# Single edits to a minibinder against a Vibrio DUF1794 protein

The target was a DUF1794 domain-containing protein from Vibrio, possibly one domain of the full protein.

Target sequence: MQKRYVITSITLFVSACLFFWAGYELHNKLNSPLRSIAGVWTGHSKLETNTGPINYDVNALIQNESMTLSLVAQAQDNAKFAFRLDLKYEEHTGSEYLFTVRDRTTTWLEQIRSQEKLDIPVIGHFLAATLVKKNDNQFFFAFDLGTEYVFGTLFEKGI

Starting binder sequence: SLVERFEKTIKEYARRNGFPEASSILFSVKNRAAGKFKSKYFHTRAIENLKQLKEKLENAEYETEEDKELGEELVELTQEIIEEFEASSN

Nothing here was measured experimentally; all structures and effects on binding are computational predictions.

## 1. Phe27→Thr

Phe27→Thr, in helix 2 of the binder, was predicted to be beneficial relative to the starting design. The phenylalanine had rested against the target's Leu98 and Ala128. Threonine gave up that packing and formed a hydrogen bond with Asp144, on a target strand. Elsewhere, the binder's Phe37 gained contact with the target's Tyr97.

A hydroxyl can donate a hydrogen bond to a carboxylate, which a phenyl ring cannot, so a small polar residue may suit this spot better despite the nonpolar surface nearby. This variant became the working design.

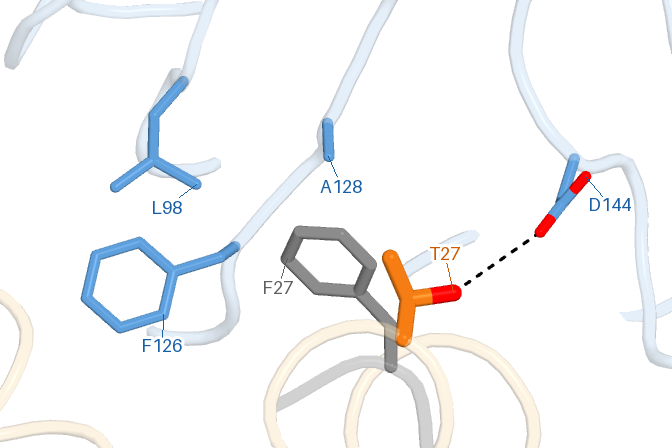
Phe27→Thr, with the old side chain in gray, the new one in orange, and the target's Leu98, Phe126, Ala128 and Asp144 in blue. In every panel, a dashed line is a polar contact in that particular model; only those that persist from model to model count as bonds in the text.

## 2. Phe42→Arg

The predicted effect of Phe42→Arg, in binder helix 3, was strongly negative. Phe42 had lain against a hydrophobic patch formed by the target's Leu98 and Phe126. With arginine, the binder could not be placed reliably on the target, so there were no new contacts to read. The edit probably removed important nonpolar packing while bringing a charge to a surface poorly suited to it. Phe42 was retained.

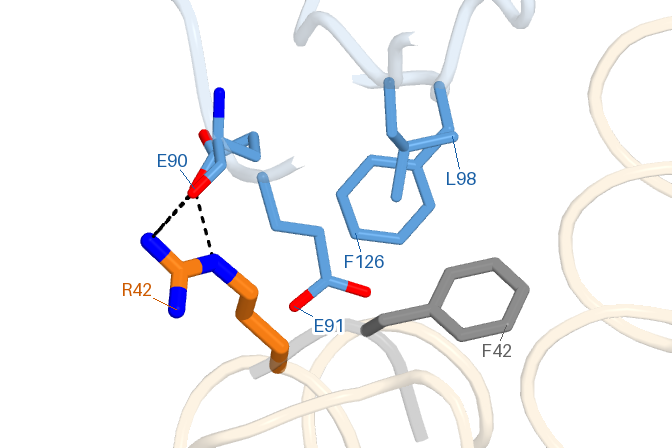
Phe42→Arg, shown with the target's Glu90, Glu91, Leu98 and Phe126.

## 3. Glu21→Arg

Glu21→Arg, a charge reversal in binder helix 2, was predicted to be highly deleterious. The glutamate had sat against His125 of the target, whereas the arginine variant yielded no trustworthy bound arrangement. An acidic side chain may be a better neighbour for this histidine than a longer, positive one. Glu21 had shown no salt bridge, however, so the roles of charge and shape remained unresolved. The working design was unchanged.

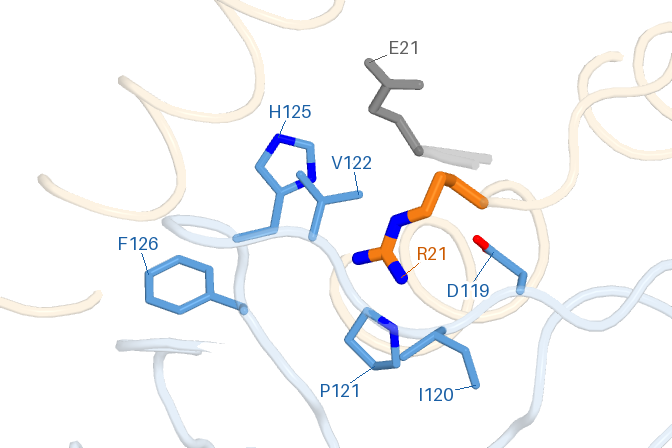
Glu21→Arg beside target residues including Asp119, Val122, His125 and Phe126.

## 4. Phe37→Leu

Phe37→Leu, in the binder loop between helices 2 and 3, had a large negative predicted effect. The ring had spread across the target's Glu91, Glu96, Tyr97 and Leu98, all in strands. The leucine variant's position on the target was too uncertain to interpret. Since leucine is also hydrophobic, the result suggested that the broad, flat shape of phenylalanine mattered in addition to its nonpolar character. The edit was dropped.

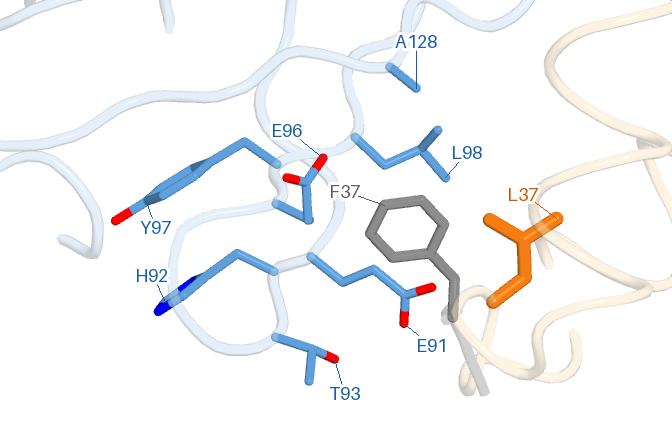
Phe37→Leu among target residues including Glu91, Glu96, Tyr97 and Leu98.

## 5. Phe19→Leu

For Phe19→Leu, in the binder loop preceding helix 2, the predicted effect was positive. Both side chains only grazed the target's Asp119. The visible difference lay at the binder's Ser24, which exchanged a hydrogen bond to the target's His125 for one to the backbone of neighbouring Phe126.

A smaller loop residue may have let helix 2 settle differently, although the contacts of position 19 itself did not explain the gain. Leu19 joined Thr27 in the working design.

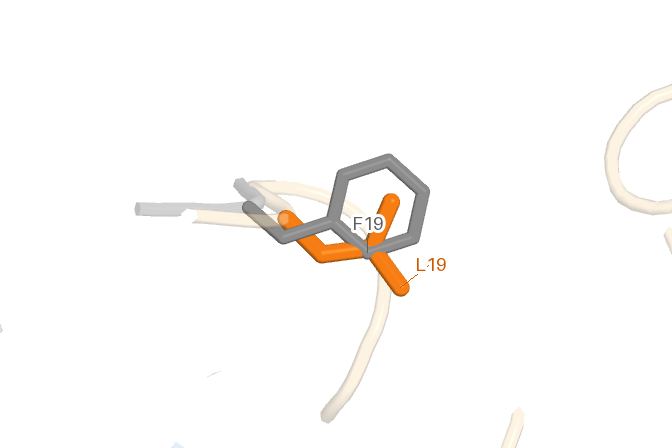
Phe19→Leu on the binder, with no target residue near enough to be drawn.

## 6. Arg45→Lys

Arg45→Lys, in binder helix 3, was predicted to be beneficial. Arginine had leaned on the target's Phe126 and donated a hydrogen bond to the target backbone at Gly124. Lysine kept the contact with Phe126 and lost the hydrogen bond.

That bond therefore appeared dispensable. Lysine preserves the positive charge and a run of methylene groups that can lie along an aromatic ring, and its smaller tip may have been easier to accommodate, but no new contact accounted for the improvement. The edit was carried forward.

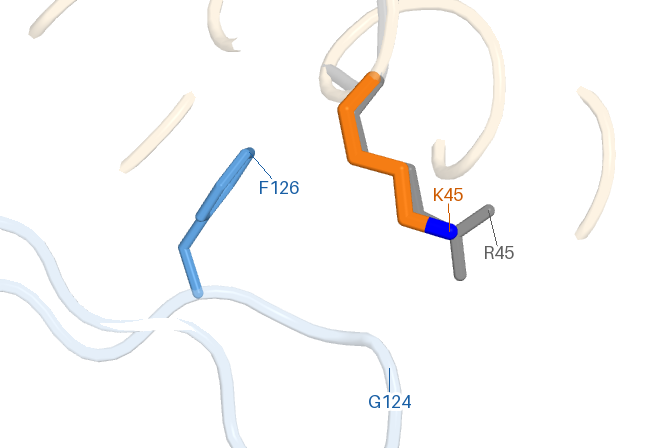
Arg45→Lys next to Gly124 and Phe126 of the target.

## 7. Ser23→Gly

Ser23→Gly, in binder helix 2, had a positive predicted effect. Serine had touched Gly146, in a target loop, and hydrogen-bonded to its backbone. Glycine made only marginal contact with that residue and the adjacent Thr147.

Losing a hydrogen bond and placing glycine in a helix both usually carry a cost, so the contacts alone did not explain this result. One possibility is that removing the side chain eased crowding against the target loop. Gly23 was adopted alongside Leu19, Thr27 and Lys45.

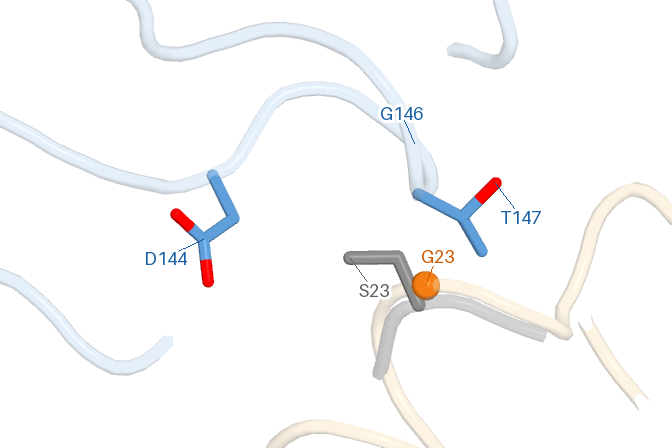
Ser23→Gly, shown with the target's Asp144, Gly146 and Thr147.

## 8. Phe37→Asn

The binder loop edit Phe37→Asn was predicted to be severely deleterious. Where phenylalanine had covered the target's Glu91, Glu96, Tyr97 and Leu98, asparagine left the binder without a dependable docking position. Although this patch includes glutamates, a small polar amide did not substitute for the ring. Together with the leucine result, this pointed to a need for broad packing at the site. The working design kept Phe37.

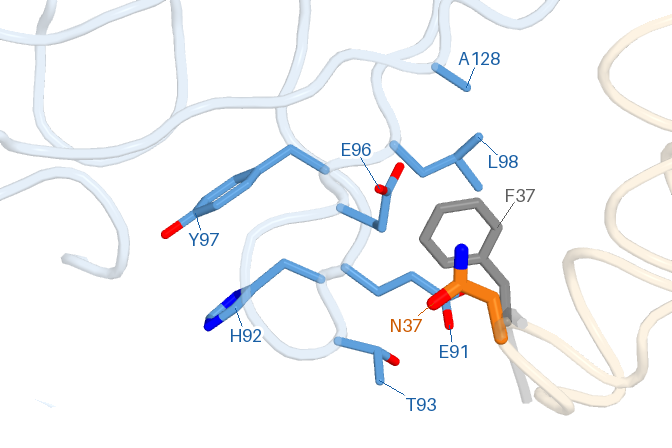
Phe37→Asn, with the variant overlaid on the earlier design's pose near the target's Glu91, Glu96, Tyr97 and Leu98.

## 9. Lys11→Asn

The predicted effect of Lys11→Asn, in binder helix 1, was negative. Lysine had lain against Thr147 in a target loop, and the shorter asparagine scarcely reached it. Reduced reach was one plausible cause. Loss of the positive charge near the target's Glu148 was another, although no salt bridge to it had been modelled. Lys11 stayed.

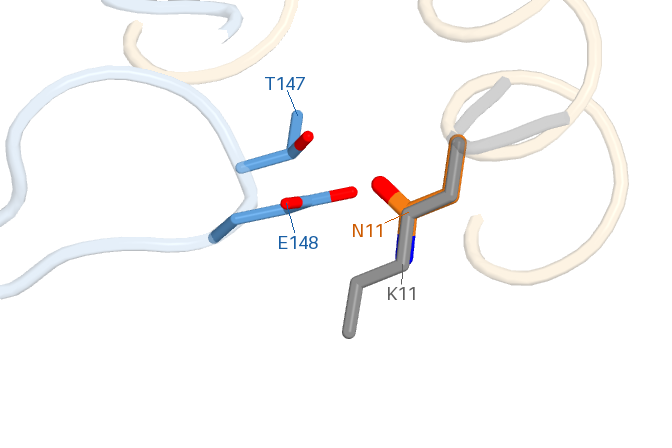
Lys11→Asn beside the target's Thr147 and Glu148.

## 10. Tyr41→Phe

Tyr41→Phe, in binder helix 3, was predicted to be neutral. Either ring packed against the target's Glu90 and Phe126. Because the two residues differ only by a hydroxyl, the comparison suggested that the ring supplied the contact and the hydroxyl added little. With no clear advantage from the edit, the working design retained Tyr41.

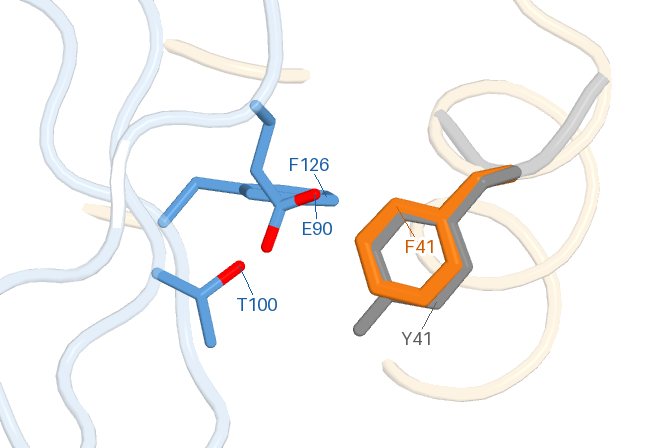
Tyr41→Phe with Glu90, Thr100 and Phe126 of the target.

## 11. Lys11→Leu

In binder helix 1, Lys11→Leu was predicted to be deleterious. Leucine maintained contact with the target's Thr147, but the hydrogen bond between the binder's Thr27 and the target's Asp144 disappeared.

Touching Thr147 was thus apparently insufficient. Asparagine and leucine are both shorter than lysine and uncharged, so either length or charge could explain both results. The lost hydrogen bond may have added a further cost in this variant. The edit was not kept.

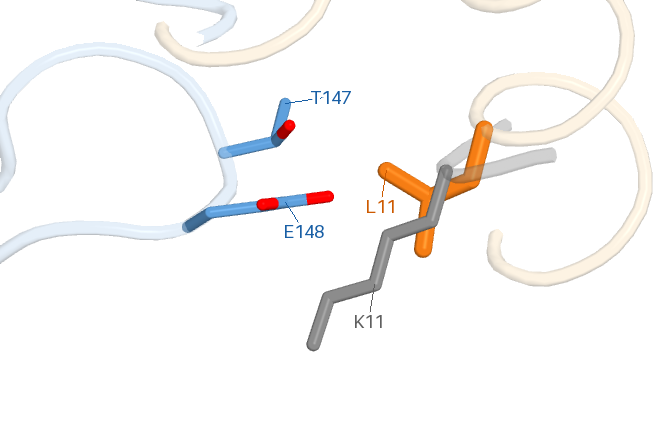
Lys11→Leu near Thr147 and Glu148 of the target.

## 12. Phe37→Val

For Phe37→Val, in the loop after binder helix 2, the predicted effect was strongly negative. No credible complex emerged to compare with the ring's contacts at the target's Glu91, Glu96, Tyr97 and Leu98. Valine is nonpolar but short and branched near the backbone, and it probably could not span this surface. Leucine, asparagine and valine differ in polarity and branching, yet all lack a large, flat ring, which was the simplest explanation for their shared outcome. Phe37 remained in place.

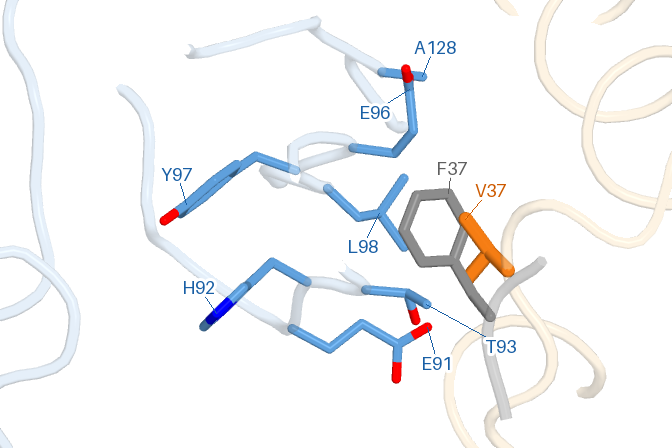
Phe37→Val, shown with target residues including Glu91, Glu96, Tyr97 and Leu98.

## 13. Gly23→His

Gly23→His, in binder helix 2, was predicted to be deleterious. Glycine had only brushed the target's Gly146 and Thr147, while histidine pressed against its Asp144 and Gly146. The binder's Thr27 lost its hydrogen bond to Asp144, and a salt bridge gained between the binder's Lys36 and the target's Glu96 did not rescue the variant.

The imidazole may have crowded Asp144 and disturbed its pairing with Thr27. Both serine and histidine fared worse than glycine, consistent with limited room at this position. The working design kept Gly23.

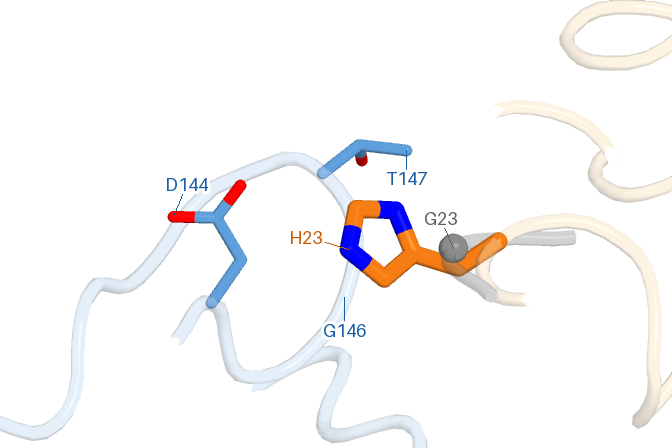
Gly23→His alongside the target's Asp144, Gly146 and Thr147.

## 14. Ser39→Leu

Ser39→Leu, in the binder loop leading into helix 3, had a large negative predicted effect. Serine had engaged the target's Glu91 through both backbone and side-chain hydrogen bonding. Leucine preserved the backbone bond and lay against the target's Glu90 and Glu91, but it had no hydroxyl to offer.

Replacing a hydrogen-bond donor with nonpolar bulk beside acidic residues probably cost more than the added packing returned. The edit was discarded.

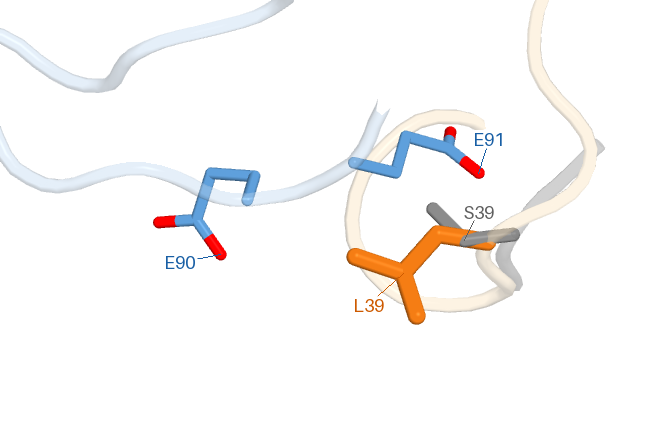
Ser39→Leu next to the target's Glu90 and Glu91.

## 15. Leu26→Ser

The predicted effect of Leu26→Ser, in binder helix 2, was negligible. Leucine had made only glancing contact with the target's Thr147, and serine had no persistent contact with the target. Tolerance of such a change in size and polarity suggested that this position contributed little to the interface. Leu26 was left in the working design.

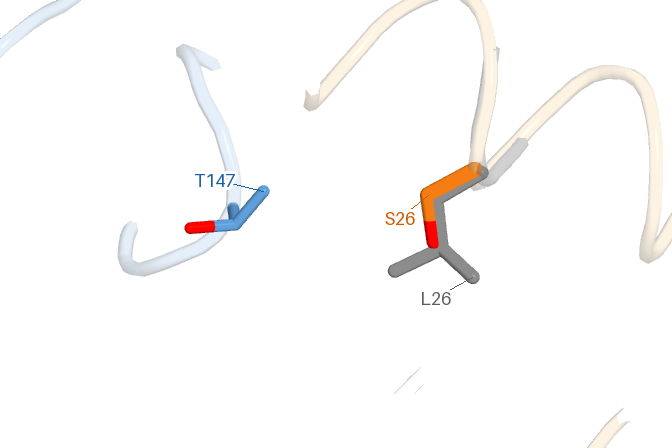
Leu26→Ser, shown with Thr147 of the target.

## The best design

The best design overall carried Phe19→Leu/Ser23→Gly/Phe27→Thr/Arg45→Lys. Together these edits were predicted to be strongly beneficial relative to the starting design, and the interface was modelled with confidence.

Final binder sequence: SLVERFEKTIKEYARRNGLPEAGSILTSVKNRAAGKFKSKYFHTKAIENLKQLKEKLENAEYETEEDKELGEELVELTQEIIEEFEASSN

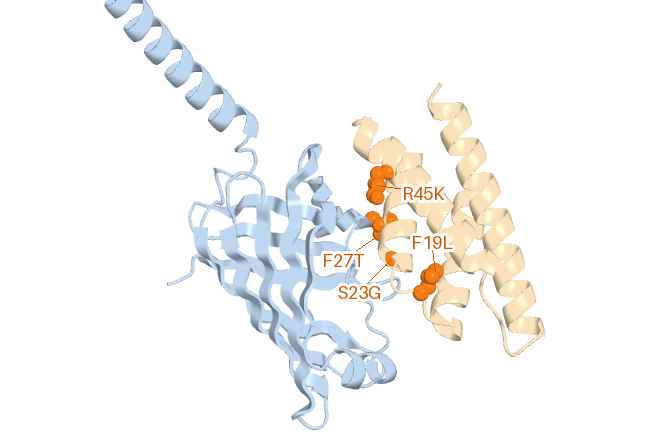
The whole final complex, with the target in pale blue, the binder in pale orange and the side chains that differ from the start as orange spheres.

## What the predictions favor against this target

The predictions favor aromatic binder side chains over the target's strands. Phe37 covers the target's Glu91, Glu96, Tyr97 and Leu98, while Phe42 bridges its Leu98 and Phe126. At binder position 41, against the target's Glu90 and Phe126, tyrosine and phenylalanine serve about equally.

Around these rings, the favored design places small hydroxyl-bearing residues at polar sites. The binder's Ser39 pairs with the target's Glu91, and its Thr27 with the target's Asp144. The binder's Ser24 bonds to the target backbone at Phe126 and joins binder residues Glu21, Ile25 and Asn49 around the target's His125, although only Glu21 was varied in that group.

Elsewhere on the binder, the predictions favor lysine at 11, reaching the target's Thr147, and glycine at 23, facing the same target loop. They also prefer lysine to arginine at 45 and leucine to phenylalanine at 19, for reasons the contacts leave open. Position 26 accepts leucine or serine.

The binder edits most to be avoided, by these predictions, are smaller nonaromatic residues at 37, arginine at 21 or 42, and leucine at 39. Histidine at 23 and asparagine or leucine at 11 carry lesser but clear penalties. Extra contact is not itself a gain, since added packing at 23 and 39 came with the loss of hydrogen bonds to the target's acidic residues and with weaker predicted binding.